# Mutating a nanobody against a Schleiferiaceae acylphosphatase

The target, acylphosphatase from Schleiferiaceae: MFKCIKAKVYGKVQGVYFRQYTLLKARELNLVGYVRNEPDGTVLTYAQGFDDQLQEFIKFLHEGSPASHVERVEWEYVPLHFFQNFQVIR

The starting nanobody, numbered sequentially along its chain: EVQLVESGGGLVQPGGSLRLSCAASGGSSRIVYMGWFRQAPGKEREFVAAIRFSDGKTAYADSVKGRFTISADNSKNTAYLQMNSLKPEDTAVYYCAKFGSDGRIDWGQGTLVTVSS

Computed backbone of the complex, before any changes:
């Protein structure tokens, strides 16, 4: 199945290269979407692709970057959307 | 440079069939998957179908499931979309996409499919 997810990542996830590692993982998994730091200290990401690749991406979100500490990942399937690529948004 | 050559579009009556093809050439990355997206006038581009080259796994939008079949010829770096039981709602420009092992996405120029009496 080709799916889209929305995920919110809680913890020590800003200022730790989380978005950069997310971009690399999304490219590895051939996903489109974006990742962004939120004002509340969380990281928001949308990812779209084959569902087995999305499950690996969610696994990565629970692990995070080497300097991060992920406390919780909330995610859900959302309607498909058009994304040109995978982007880090500042 | 990756080039995607799309063909097979045209005008067809409701209930008819068309077969699209998309051949990828150039570039150094392997094809991970190929797919079609479509854009109807005034609408956003939407997913239609995709096939993963490593294992042949397919995915379809609900609106085309059971009517469209995607396939691939890995030796020719080519994907095919067989479109059966076409409806006026299928009218759109169909864009081929290649998702490469380098994480890049390459898009074709599009081929027009018109379904009309």
């Amino acid at each position: 199945m080709f799916k889209c997810i929305k995920a919110k990542v809680y913890g020590k996830v800003q200022g730790v290269y989380f978005r950069q590692y997310t971009l690399l993982k999304a490219r590895e998994l051939n996903l489109v979407g974006y990742v962004r730091n939120e004002p509340d200290g969380t990281v928001l990401t949308y990812a779209q692709g084959f569902d087995d690749q999305l499950q690996e991406f969610i696994k990565f979100l629970h692990e995070g970057s080497p300097a991060s500490h992920v406390e919780r990942v909330e995610w859900e399937y959302v309607p498909l959307h058009f994304f040109q690529n995978f982007q880090v948004i500042r | 440079e990756v080039q995607l050559v799309e063909s097979g579009g045209g005008l067809v009556q409701p209930g008819g069939s068309l077969r699209l093809s998309c051949a990828a050439s150039g570039g150094s990355s392997r094809i991970v998957y190929m797919g079609w997206f479509r854009q109807a006038p005034g609408k956003e581009r939407e997913f239609v179908a995709a096939i993963r080259f490593s294992d042949g796994k397919t995915a379809y939008a609900d609106s085309v499931k059971g009517r469209f079949t995607i396939s691939a010829d890995n030796s020719k770096n080519t994907a095919y979309l067989q479109m059966n039981s076409l409806k006026p709602e299928d009218t759109a420009v169909y864009y081929c996409a290649k998702f490469g092992s380098d994480g890049r996405i390459d898009w074709g120029q599009g081929t027009l499919v018109t379904v009309s009496s």

Every structure and binding outcome here comes from computation rather than experiment.

## Trial 1: R52S

Against the target, the R52S nanobody was predicted to perform far worse than the starting design, our first incumbent. In CDR2, R52 had rested against the target's F50 and formed a salt bridge with its D52. Serine is too short and uncharged to do the same, which may explain why no reliable pose emerged.

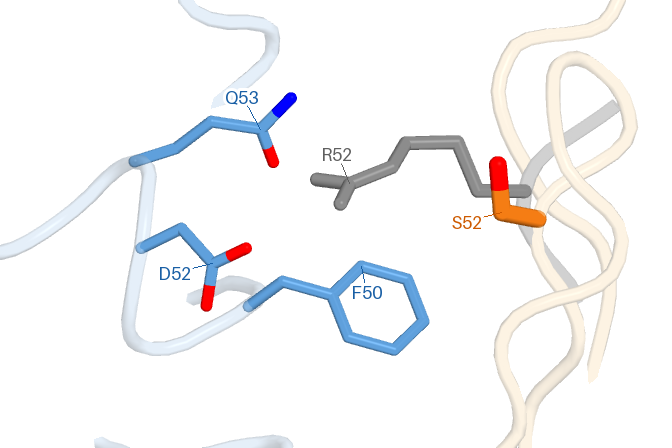
R52S near target F50, D52 and Q53, with the old side chain gray, the new one orange and target residues blue. Throughout, dashed lines are the polar contacts of just the one model drawn; some don't hold up in repeat predictions, and the text doesn't count them.

## Trial 2: T58S

For T58S, also in CDR2, predicted binding held about level. Threonine had only grazed the target's F50, and serine made no consistent contact, so the missing methyl group probably had little to do. The incumbent stayed.

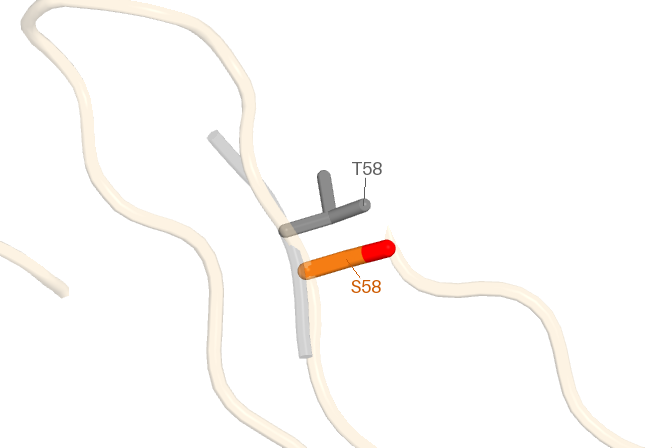
T58S, with no target residue close enough to draw.

## Trial 3: F99I

With F99I in CDR3, the modelled nanobody engaged the target less well than the incumbent. The phenylalanine ring had leaned on target V32, whereas isoleucine merely brushed target N30. The binder's Y33 also lost its hydrogen bond to the N30 backbone. A side chain branched so near its base may fit this spot poorly.

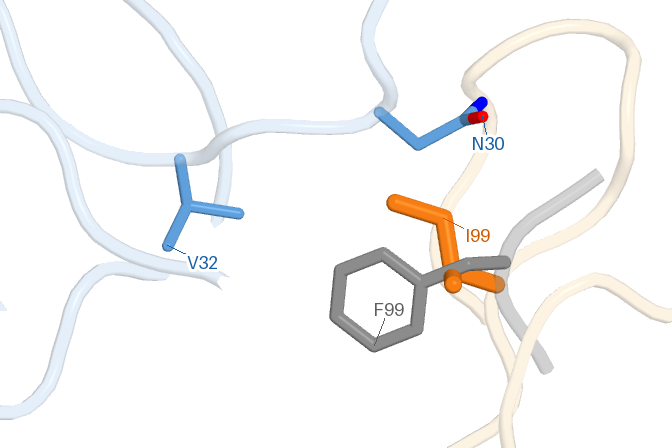
F99I beside target N30 and V32.

## Trial 4: G103V

After G103V, computed binding moved neither up nor down, and the incumbent remained. This CDR3 glycine had skimmed the target's R27 and N30. Valine settled against R27, and the binder's I105 gained a backbone hydrogen bond with target Q84. However, binder Y33 and G100 lost their hydrogen bonds to N30, so gains and losses may have cancelled.

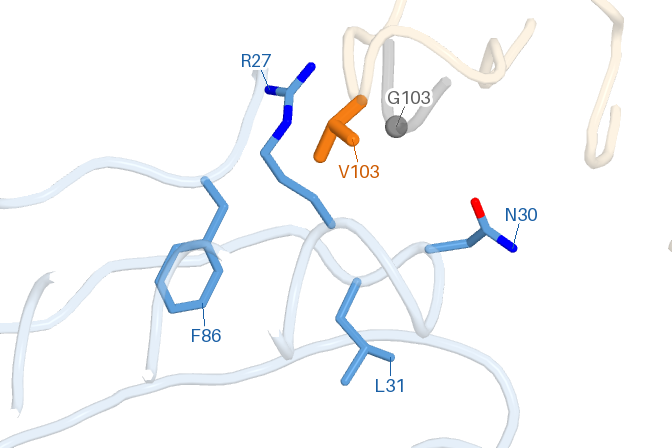
G103V among target R27, N30, L31 and F86.

## Trial 5: K57R

Carrying K57R in CDR2, the nanobody was expected to bind much like the incumbent, which kept its place. Arginine preserved lysine's contact with target F50 and added a salt bridge to target D52. That acid already had the binder's R52 as a partner, perhaps leaving little to gain.

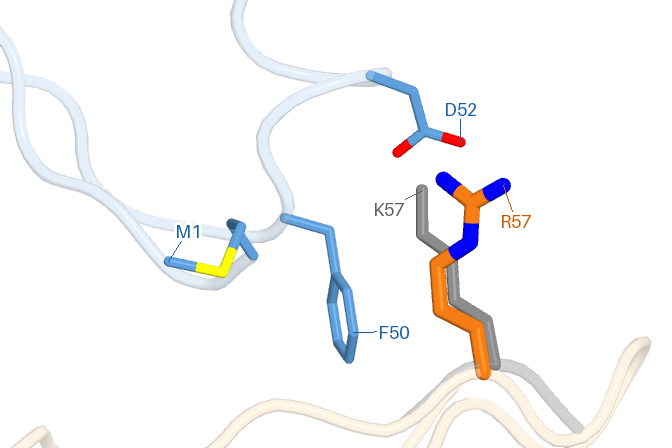
K57R near target M1, F50 and D52.

## Trial 6: K57A and A59S

The K57A and A59S form performed on a par with the incumbent in the model and was not adopted. Alanine at 57 gave up most of the contact with target F50. Nearby in CDR2, serine at 59 kept alanine's packing against target M1 and F2 and added a hydrogen bond to the F2 backbone. Either both changes mattered little or they offset each other.

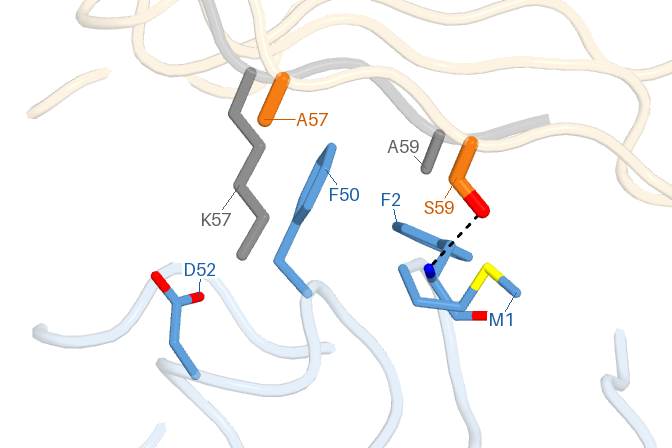
K57A and A59S with target M1, F2, F50 and D52.

## Trial 7: R52H and A59M

Pairing R52H with A59M made predicted binding much worse. No trustworthy pose replaced the one in which R52 met target F50 and D52 while A59 sat against target M1 and F2. Histidine is shorter than arginine and usually neutral, and methionine needs more room than alanine, so either could have contributed.

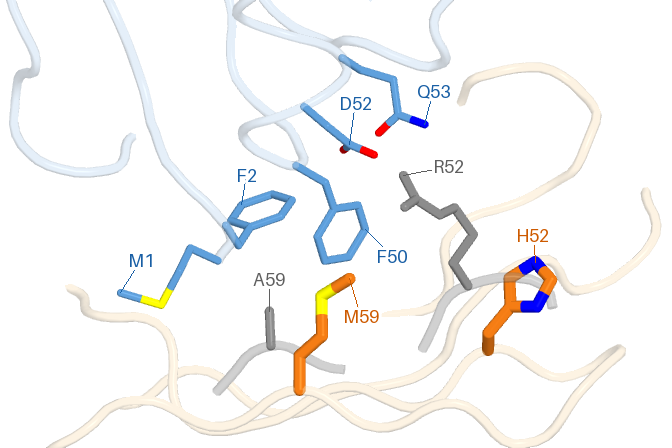
R52H and A59M near target M1, F2, F50, D52 and Q53.

## Trial 8: A59M

With A59M alone, the target was predicted to be engaged less well than by the incumbent. Methionine kept target M1 but traded F2 for F50, and the interface shifted. Binder F37 and F99 gained contacts, while binder R52 left F50, F47 left target L80, and Y33 lost its hydrogen bond to target N30. The extra bulk seems disruptive, though the milder decline suggests R52H contributed in trial 7.

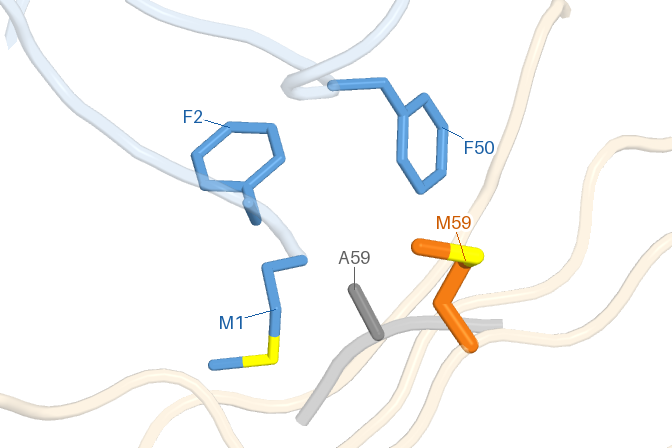
A59M beside target M1, F2 and F50.

## Trial 9: R52S and G103L

Per the model, R52S with G103L sent binding sharply downward, leaving no dependable pose. Serine removed the charge that paired with target D52, and leucine added bulk where glycine had lain near target R27 and N30. R52S had done similar damage alone, so this says little about leucine.

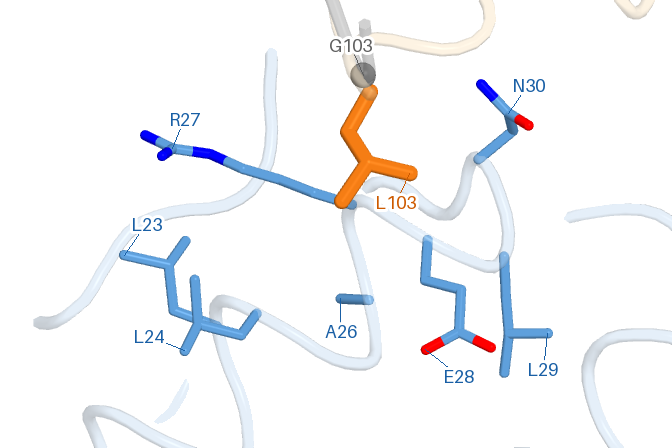
G103L near target R27, N30 and their neighbors, with the variant laid onto the earlier design's pose.

## Trial 10: I105V

Carrying I105V in CDR3, the nanobody was predicted to bind better than the incumbent. Isoleucine had pressed against target V32, while the shorter valine only brushed V32 and target Q84. The contacts do not explain the gain, although a smaller side chain might let the loop settle more easily. This design became the incumbent.

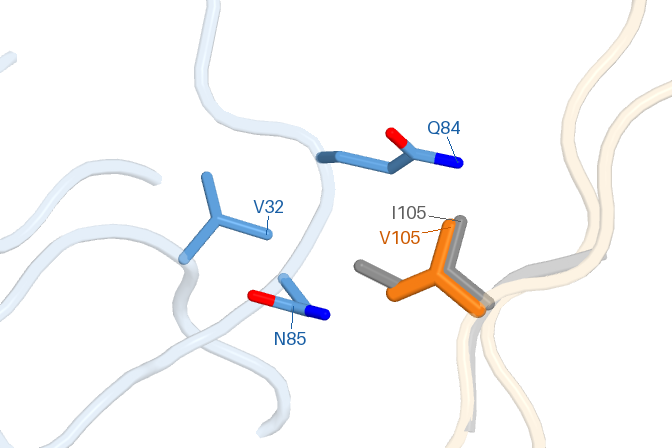
I105V near target V32, Q84 and N85.

## Trial 11: A59D and V105T

The A59D and V105T form fared worse in the model than the new incumbent. Aspartate kept the contacts with target M1 and F2 and hydrogen-bonded to the F2 backbone. Threonine turned a light touch on target Q84 into packing and backbone hydrogen bonds. Yet binder A50 lost target F50, and binder G100 lost its bond to target N30. Placing a charge among greasy residues may be costly, but the two mutations' effects cannot be separated.

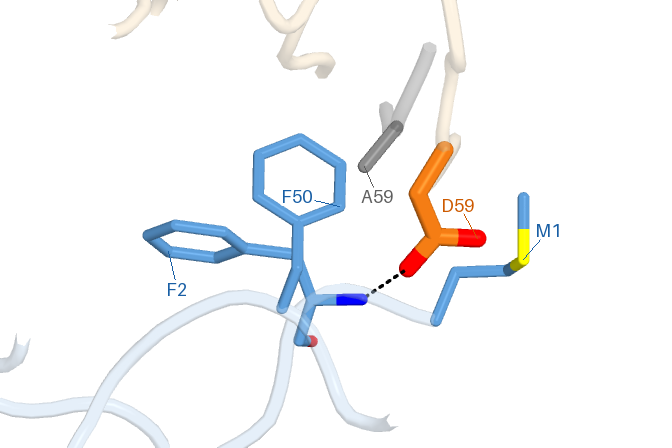
A59D beside target M1, F2 and F50.

## Trial 12: F99N and V105F

For F99N with V105F, computed binding worsened greatly. F99 had covered target N30 and V32, whereas asparagine contacted only N30, adding a hydrogen bond. The new ring at 105 lay against V32, which valine had only skimmed. Lost hydrophobic surface at 99, crowding at 105, or both could be responsible.

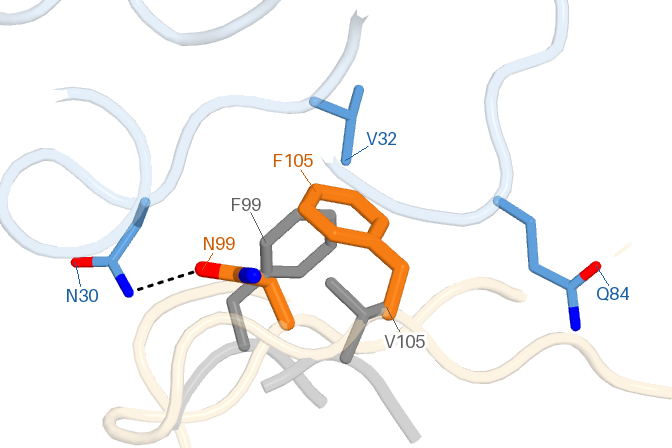
F99N and V105F with target N30, V32 and Q84.

## Trial 13: Y33Q and R52Y

With Y33Q and R52Y in place, predicted engagement fell far below the incumbent's, and the pose became uncertain. In CDR1, Y33 had rested on target N30 and F50, while R52 supplied F50 packing and the salt bridge to target D52. The pair removed a ring from one site and a charge from the other, plausibly undermining the hold around F50.

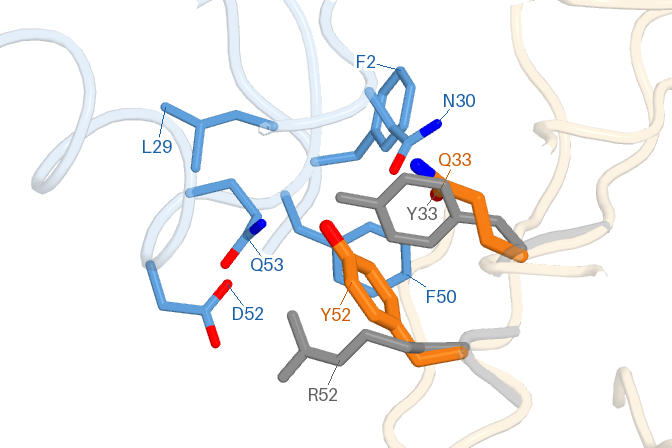
Y33Q and R52Y near target F2, N30, F50 and D52, with the variant laid onto the earlier design's pose.

## Trial 14: F99L and G103N

After F99L and G103N, modelled binding moved upward. Leucine kept the contact with target N30 but released V32. Where glycine had offered almost nothing, asparagine nestled against target R27 and N85 and hydrogen-bonded to the backbone of L31 and F86. Its amide can both donate and accept hydrogen bonds, which suits exposed backbone.

Elsewhere, binder F37 reached target F82, R52 bonded to target Q53, and V105 paired backbones with target Q84, although G100 lost its bond to N30. The gain belongs to the two mutations together, and both joined I105V in the new incumbent.

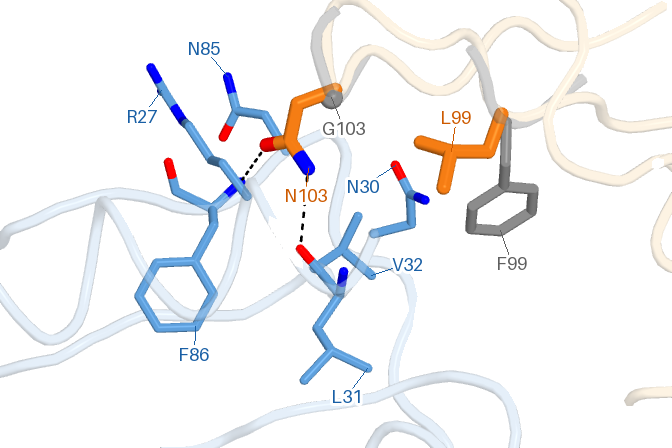
F99L and G103N among target R27, N30, L31, V32, N85 and F86, with the old binder laid onto the new pose.

## Trial 15: N103S

Carrying N103S, the nanobody was expected to bind worse than the incumbent. Serine lost the hydrogen bonds to target L31 and F86 and only grazed the surrounding residues. Polarity alone was apparently insufficient, and asparagine's reach and amide group seem to matter.

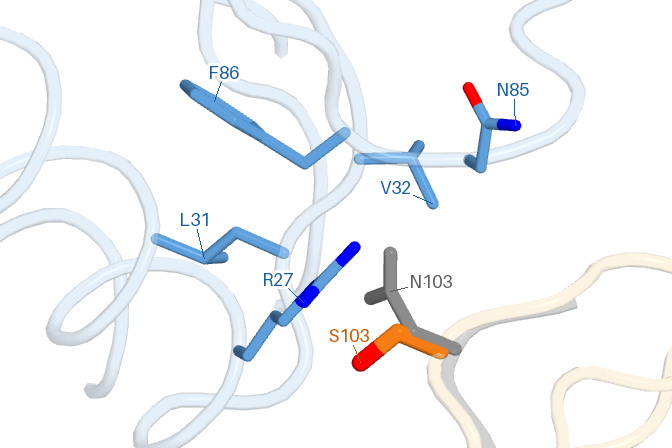
N103S among target R27, L31, V32, N85 and F86.

## Trial 16: R52Y

The R52Y form was predicted to perform far worse than the incumbent. Tyrosine still lay against target F50 but lost the salt bridge to D52 and the hydrogen bond to Q53. Other contacts shuffled, with binder F37 leaving target F82 and N103 leaving target N85. Packing on F50 apparently cannot replace arginine's polar interactions.

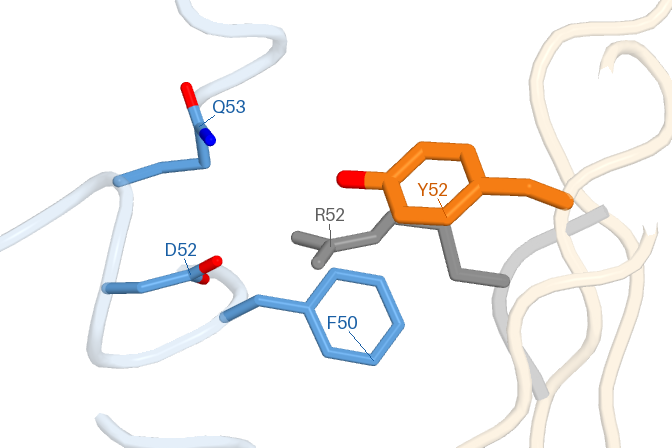
R52Y beside target F50, D52 and Q53.

## Trial 17: N103R and R104I

For N103R with R104I in CDR3, predicted binding declined. Arginine at 103 hydrogen-bonded to target N30 and the R27 backbone, but gave up asparagine's bonds to target L31 and F86. Position 104 stayed at the fringe, near target Q84, with either residue. The lost bonds are a plausible cause, though R104I was not tested alone.

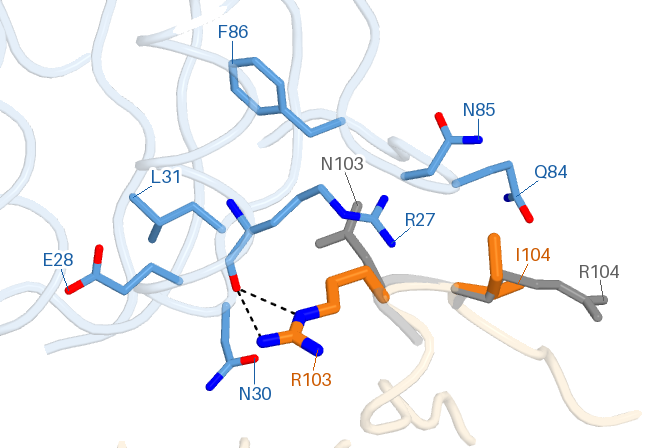
N103R and R104I near target R27, N30, L31, Q84, N85 and F86.

## Trial 18: V105W

With V105W, modelled engagement was much poorer than the incumbent's. Tryptophan kept the backbone pairing with target Q84 and reached target F2 and V32, while binder K57 gained a salt bridge to target D52. However, the framework residues F37 and R45 both lost target F82. The large ring may have pried that part of the interface apart.

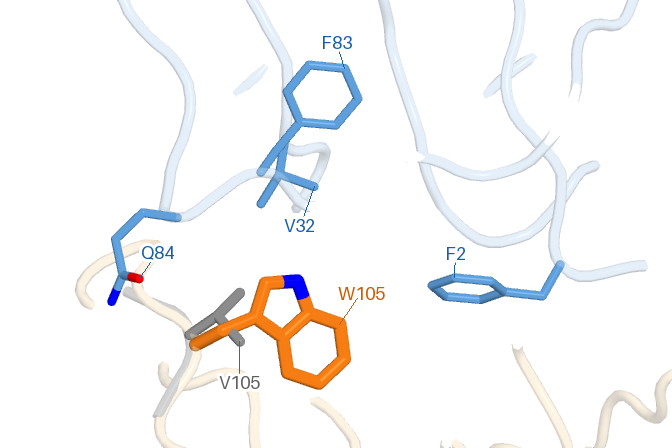
V105W among target F2, V32, F83 and Q84.

## What this target wants

The best design carried F99L, G103N and I105V, and was predicted to bind far better than the start, with a confidently modelled interface.

Final sequence: EVQLVESGGGLVQPGGSLRLSCAASGGSSRIVYMGWFRQAPGKEREFVAAIRFSDGKTAYADSVKGRFTISADNSKNTAYLQMNSLKPEDTAVYYCAKLGSDNRVDWGQGTLVTVSS

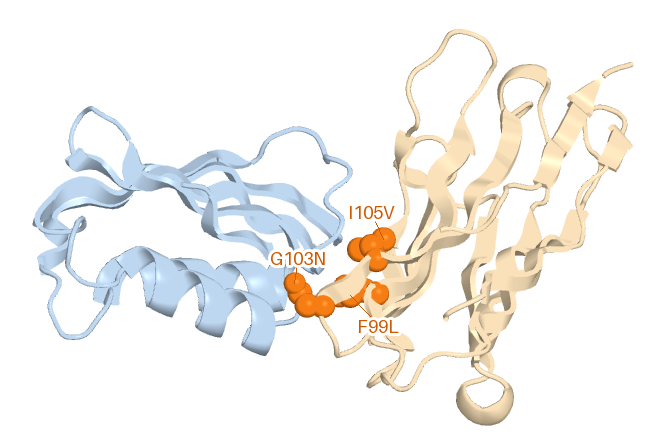
The final complex, with the target pale blue, the binder pale orange and side chains that differ from the start as orange spheres.

The predictions most clearly favor arginine at binder position 52, lying against target F50 and reaching D52 and Q53. Every variant that replaced it fared far worse. Around it, the binder's Y33 and F47 cover a hydrophobic surface formed by target F2, F50 and L80, while framework F37, R45 and W107 meet target F82. These supporting residues were never changed individually.

In CDR3, the models favor asparagine at 103 for the backbone of target L31 and F86, alongside leucine at 99 against target N30. Compact valine suits 105, where the backbone pairs with target Q84. Position 59 appears to need a small residue beside target M1 and F2, while 57 and 58 tolerated conservative swaps.

The predictions argue against bulk at 59 or 105, serine at 103, and isoleucine at 99 in the starting design. Extra salt bridges and hydrogen bonds often brought no predicted gain, especially when existing contacts were lost along the way.